# Mutating a minibinder against the ribonuclease P protein

Target, the ribonuclease P protein component from Pseudomonadota: MAGQSDQGFGFGTLDRLHRPGEFAAVMASRTRVAAGCFELRYRLRQPGDVALPADRARLGLIIPKRLAKRAVLRNLLKRLAREAFRNANPGLPPMDMVLRLAKPALAVGGQLDRPQRLSWRKTLDELLAGVPR

Starting minibinder: RVVKRANAELAEIIKESVGSAFEIISIKPDKNSGKPDYYYITIPSEDKEDFMDFVEMVAENYPNGKAELVKEQ

Backbone model:
């Protein structure tokens, strides 16, 4: 925590879950949506939640190594999920969400090419469209 | 029942963080290893995949946190 010249409110993003307890609170919710190999759980913020309530949703990501063994694949899936979330976020209620890879992310021929990336992105968009408003 | 072994720092974070999300059956020191700072965390088997994925995410975000998978019936 020492040694930063530009610390303060910019250390974390308002769009992300930061603490393990925030992830656990969302995972305690039995409310979930699934599409393809992805699962989304969500939770309305409760009184007493610590962060200043931004009038926007927040996202946490869980991409397990057992389901996506290559680091390049895990990083790609995280990037695609964040992009899909940013596009959906203007219409989302102020809830906390955890998006998890729930099944192996199987790339055709093991390739992470544009058609495969577009397919996963479309699935992520569908997943976020399933969140009730 | 599924057992995950975690060092003391990670075990404490998990214990403090899980709230009502996961039932923790027990947290017991690992007396048999050469790693005296490790603990076994036992959870119901129906929570296995969710808990394992959660713990992996926590371990990746805490520089001193370490966990080893120990599979047990």

The target site combined a hydrophobic helical patch (Pro20, Phe23, Ala24, Met27, Ala28) and nearby Ile62 and Pro64 with a basic rim (Arg41, Lys65, Arg66, Lys78, Arg100). The binder faced it mainly with its second helix.

Nothing here was made or assayed, so all structures and binding outcomes are predictions. Each mutant was compared with the parent, the best design up to that point.

## Val18Gly/Asp53Ala

Binder Val18, in the first helix, grazed target Ala24. Asp53, in the second, lay against target Pro64 and formed salt bridges with Arg66 and Arg100. Predicted affinity fell, and no reliable pose emerged. Lost charge pairing or a helix loosened by glycine could have been responsible.

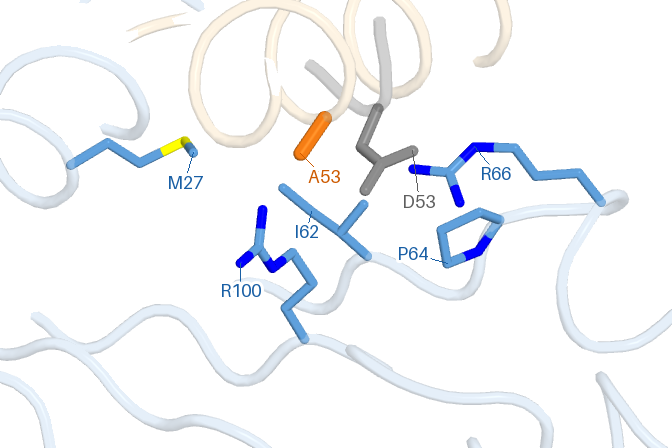
Asp53Ala near target Pro64, Arg66 and Arg100, with the old side chain gray, the new one orange and target residues blue. These views use one predicted model apiece and draw its polar contacts as dashes; a bond that most other predictions lack is treated as absent in the text.

## Val18Ile/Asp47Pro

Binder Val18 only brushed target Ala24, and loop residue Asp47 had no stable contact. These mutations seemed inconsequential for predicted binding. Neither new residue engaged the target. Elsewhere, small gains, including a hydrogen bond from binder Tyr62 to the target's His18 backbone, may have offset the lost bridge between binder Asp50 and target Arg100.

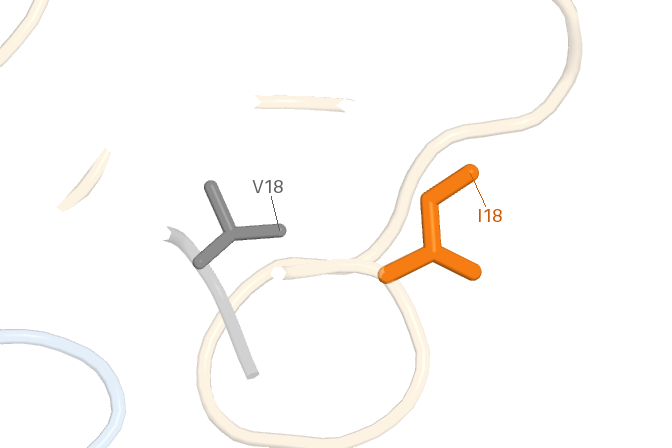
Val18Ile, with the old binder laid onto the new pose and no target residue close enough to draw.

## Phe22Leu/Glu49Ala

Binder loop residue Phe22 skimmed target Met27, while Glu49, in the second helix, rested on target Arg66. The pair was unfavorable for predicted binding and gave no dependable pose. Removing an acid beside the basic rim may have hurt, as may shrinking Phe22.

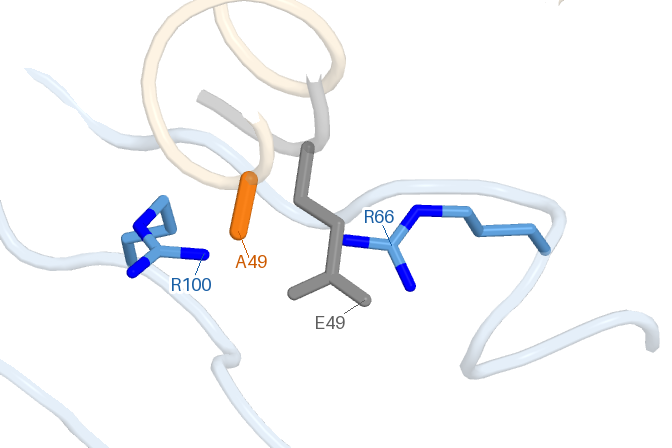
Glu49Ala beside target Arg66 and Arg100.

## Asp53Asn/Glu60His

Binder Asp53 bridged target Arg66 and Arg100, and loop residue Glu60 lightly touched target Lys65. This mutant was predicted to perform far worse than the parent, and its placement was uncertain. Asparagine keeps aspartate's shape without its charge, and losing both acids plausibly weakened attraction to the rim.

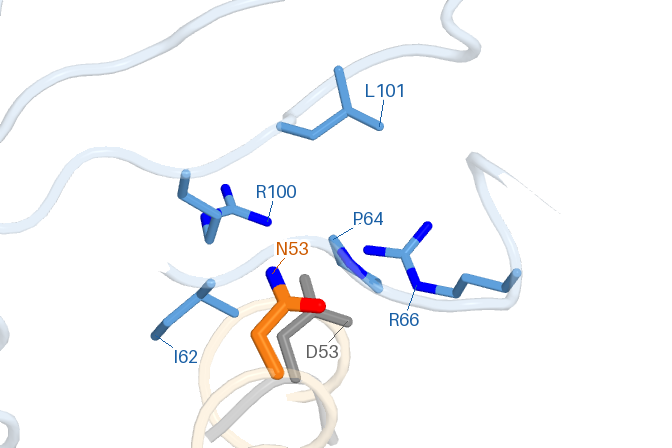
Asp53Asn, laid onto the parent's pose, near target Pro64, Arg66 and Arg100.

## Glu56Ile/Glu60Arg

Binder Glu56, in the second helix, lay against target Lys65 and hydrogen-bonded to its backbone, while Glu60 grazed the same lysine. The result was a large loss of predicted affinity, with no trustworthy pose. Isoleucine's side chain cannot hydrogen-bond, and arginine brought positive charge toward a positive surface, so both were suspects.

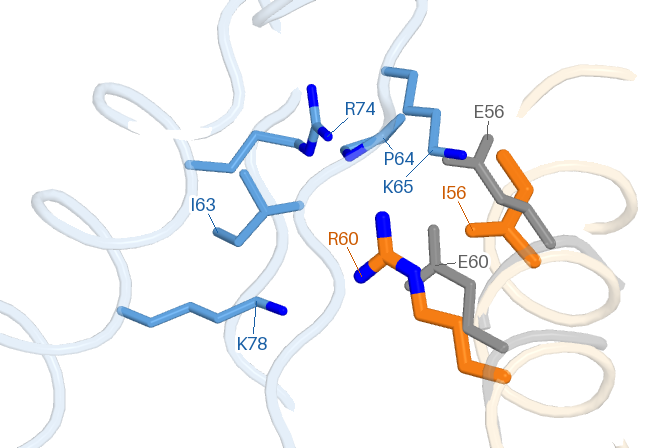
Glu56Ile/Glu60Arg, laid onto the parent's pose, near target Lys65, Arg74 and Lys78.

## Lys4Met/Lys31Glu

Neither binder Lys4, in the first strand, nor loop residue Lys31 held any steady contact with the target. In the parent, these mutations appeared highly favorable to predicted binding, and the mutant became the new parent.

The new residues also stayed off the interface, and binder Tyr62 left target Pro20, so contacts did not explain the gain. A more negative overall charge or a better-supported fold might have contributed.

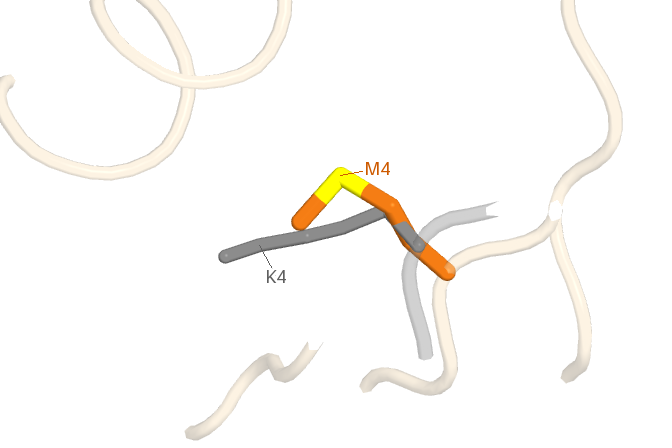
Lys4Met, with no target residue close enough to draw.

## Glu23Gly/Asp53Ala

Binder Glu23 sat in a loop without a stable target contact, whereas Asp53 paired with target Arg66 and Arg100. The combination was neutral for predicted binding.

Ala53 barely reached the target, but binder Glu49 gained a salt bridge to target Arg66 and a hydrogen bond from its backbone to Arg100. Some hydrophobic packing shifted too. A neighboring acid could apparently cover for Asp53 in this background.

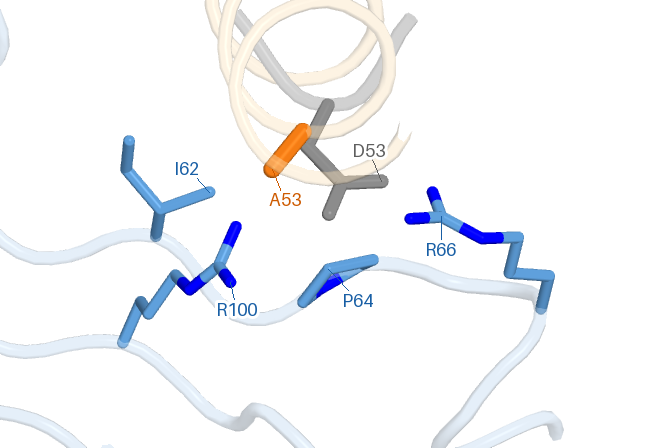
Asp53Ala near target Ile62, Pro64, Arg66 and Arg100.

## Glu49Asp/Tyr62His

Binder Glu49 leaned on target Arg66, and loop residue Tyr62 no longer had a steady partner. In the predictions, this mutant performed on par with the parent. Asp49 kept its contact and added a salt bridge to that arginine, while His62 remained unengaged. An extra, probably exposed, ion pair brought no evident benefit.

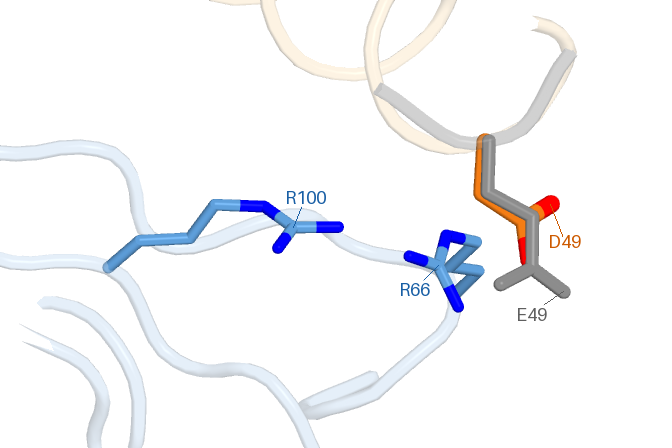
Glu49Asp beside target Arg66 and Arg100.

## Phe54Val/Val58Trp

In the binder's second helix, Phe54 nestled among target Pro20, Phe23, Ala24 and Met27, and Val58 touched Pro20. Predicted affinity dropped sharply.

Val54 reached only target Met27, Trp58 still met only Pro20, and binder Ala21 lost target Ala28. Extra bulk a helical turn away apparently could not replace a ring seated in the patch.

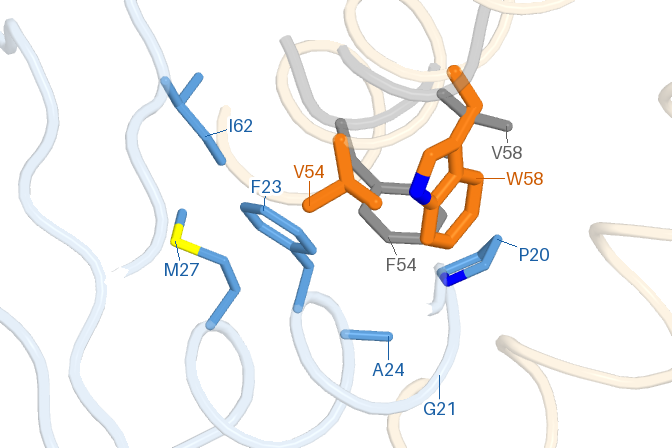
Phe54Val/Val58Trp against target Pro20, Phe23, Ala24 and Met27.

## Glu46Lys/Tyr62Arg

Binder loop residues Glu46 and Tyr62 both lacked lasting target contacts. The mutations appeared favorable to predicted binding, and both were carried forward.

Lys46 made no stable contact and Arg62 only brushed target Pro20, leaving the gain largely unexplained. Since the binder became more positive, overall charge alone was a poor guide.

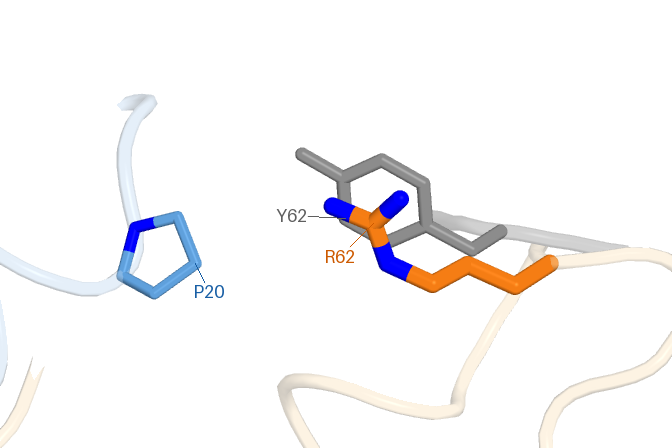
Tyr62Arg near target Pro20.

## Ala6Met/Asp37Pro

Binder Ala6, in the first strand, and Asp37, in a loop, had no steady hold on the target. This pair was favorable for predicted binding and joined the parent.

Neither replacement engaged the target, so any explanation was indirect. Proline may have stiffened the loop, or methionine may have improved packing within the binder.

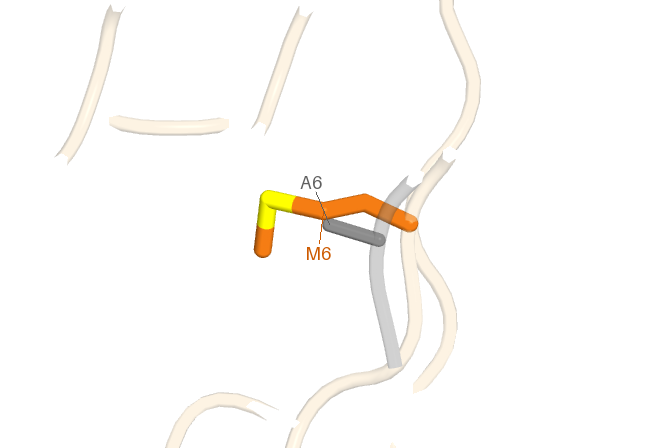
Ala6Met, with no target residue close enough to draw.

## Phe22Val/Phe54Met

Binder Phe22 grazed target Met27, while Phe54 spanned the hydrophobic patch. The mutant was predicted to bind less well than the parent.

Val22 lost touch with the target, Met54 retained only target Met27, and binder Met57 slipped off target Ile62. A flexible chain seemed a poor substitute for the broad ring, although the Phe22 mutation may have shared the blame.

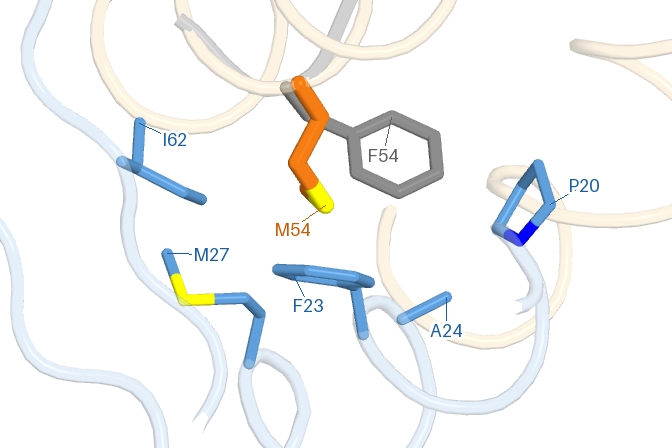
Phe54Met near target Pro20, Phe23, Ala24, Met27 and Ile62.

## Glu31Lys/Glu56Asp

Binder Glu31 remained off the interface. Glu56 now lay against target Pro64 and Lys65, still hydrogen-bonding to the latter's backbone. Predicted affinity held level.

The shorter Asp56 gave up the packing but kept the hydrogen bond, perhaps the more useful interaction. Restoring Lys31, again without target contact, had no apparent cost. That hinted that Met4 mattered more in the earlier gain, though it was never tested alone.

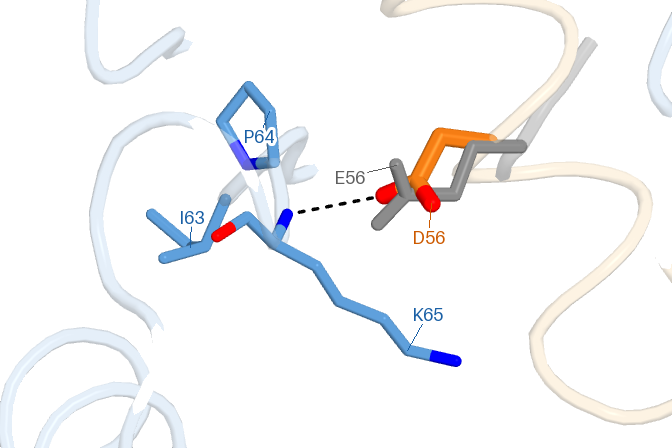
Glu56Asp beside target Ile63, Pro64 and Lys65.

## Asp50Ile/Glu56Val

Binder Asp50, in the second helix, formed salt bridges with target Arg41 and Arg100, while Glu56 held the target's Lys65 backbone. These mutations seemed unfavorable to predicted binding.

Ile50 settled against target Met27 and Arg41, but Val56 disengaged and binder Glu60 lost a salt bridge to target Lys78. New packing, including binder Met52 against target Arg66, apparently did not repay the lost polar interactions.

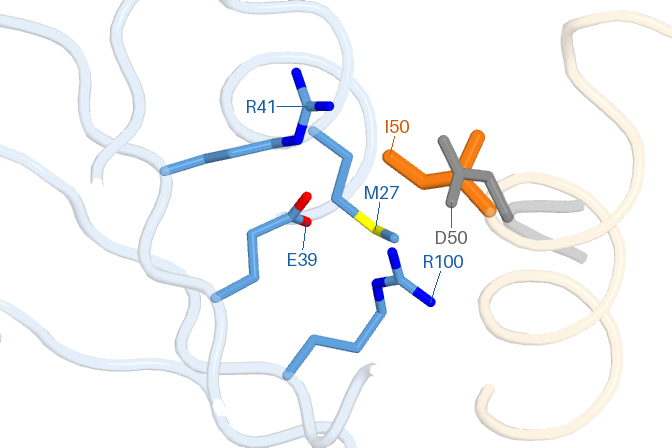
Asp50Ile near target Met27, Arg41 and Arg100.

## Glu56Asp/Arg62Asn

Binder Glu56 contacted target Pro64 and Lys65, while Arg62 had no consistent partner in this parent. The pair was neutral for predicted binding. Asp56 again preserved the backbone hydrogen bond, and Asn62 stayed unengaged, suggesting that arginine was not specifically needed there.

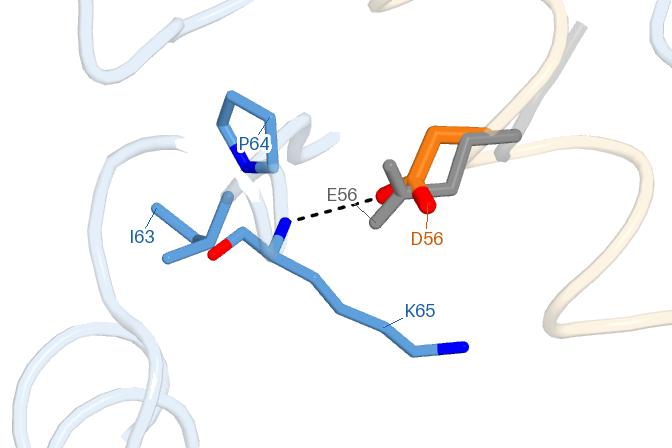
Glu56Asp near target Pro64 and Lys65.

## Glu49Tyr/Asp50Gly

Binder Glu49 rested on target Arg66, and Asp50 bridged target Arg41 and Arg100. This mutant performed about as well as the parent in the predictions.

Tyr49 still lay against the arginine, as aromatic rings often do, while Gly50 barely reached target Met27 and Arg100. The Asp50 bridges therefore looked dispensable here, casting more suspicion on Glu56Val in the Asp50Ile/Glu56Val mutant.

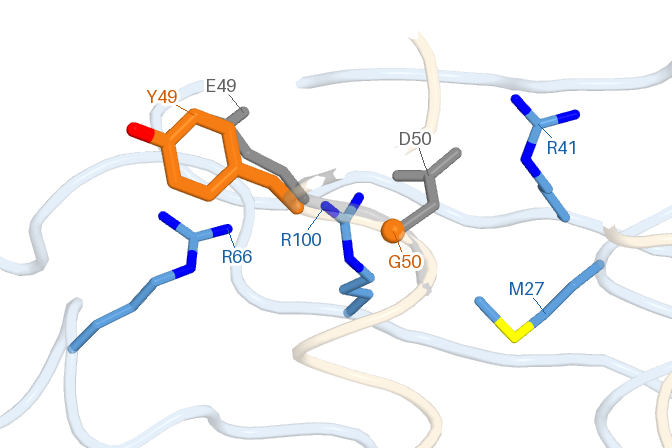
Glu49Tyr/Asp50Gly near target Met27, Arg41, Arg66 and Arg100.

## Asp53Ala/Phe54Val

Binder Asp53 paired with target Arg66 and Arg100, and neighboring Phe54 covered the hydrophobic patch. Predicted affinity fell steeply.

Ala53 touched target Ile62 and Arg100 without salt bridges, and Val54 kept Ala24 and Met27 but lost Pro20 and Phe23. Binder Val18 and Phe22 gained contacts on the patch, while Ser17, Ala21 and Glu49 lost some of theirs. Because Asp53Ala had once been tolerated, the missing ring was the likelier cause.

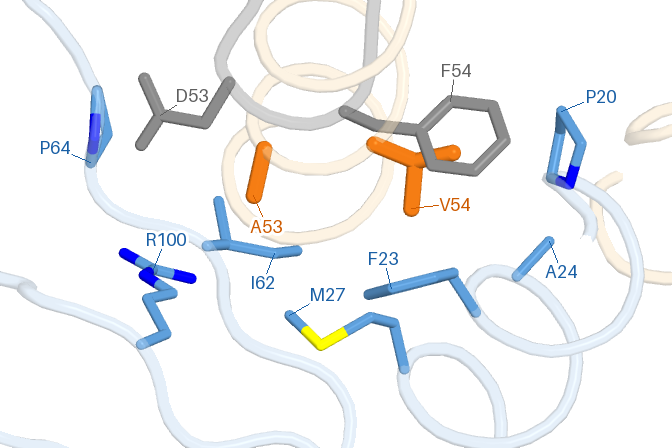
Asp53Ala/Phe54Val near target Pro20, Phe23, Ala24, Met27 and Arg100.

## The final design

The best design overall carried Lys4Met/Ala6Met/Lys31Glu/Asp37Pro/Glu46Lys/Tyr62Arg. It was predicted to bind far better than the starting binder, with a confidently modelled interface, although none of these residues made a steady target contact.

Final sequence: RVVMRMNAELAEIIKESVGSAFEIISIKPDENSGKPPYYYITIPSKDKEDFMDFVEMVAENRPNGKAELVKEQ

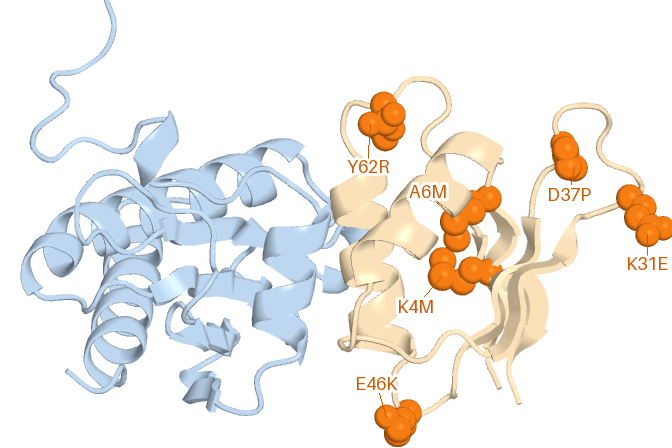
The final complex, with the target pale blue, the binder pale orange and side chains that differ from the start as orange spheres.

## What this target wants

The predictions favored a broad aromatic side chain at binder position 54, covering target Pro20, Phe23, Ala24 and Met27. Every mutant that replaced Phe54 fared worse, though each carried a second mutation. Around it, binder Ile13, Ser17 and Val58 met target Pro20, small Ala21 fitted against Ala24 and Ala28, and Met57 reached Phe23 and Ile62.

Along the basic rim, the predictions favored acids. Binder position 56 accepted glutamate or aspartate, both hydrogen-bonding to the target's Lys65 backbone, and Glu60 paired with target Lys78. Binder Asp50 and Asp53 bridged target arginines, but each could be spared in one combination. Position 49 accepted glutamate, aspartate or tyrosine against target Arg66.

The predictions argued against shrinking binder Phe54, placing a branched hydrophobic residue at 56, or removing Glu60 along with another rim-facing acid. They favored keeping this binding face intact while exploring the strand and loop positions around it, where all the retained mutations lay.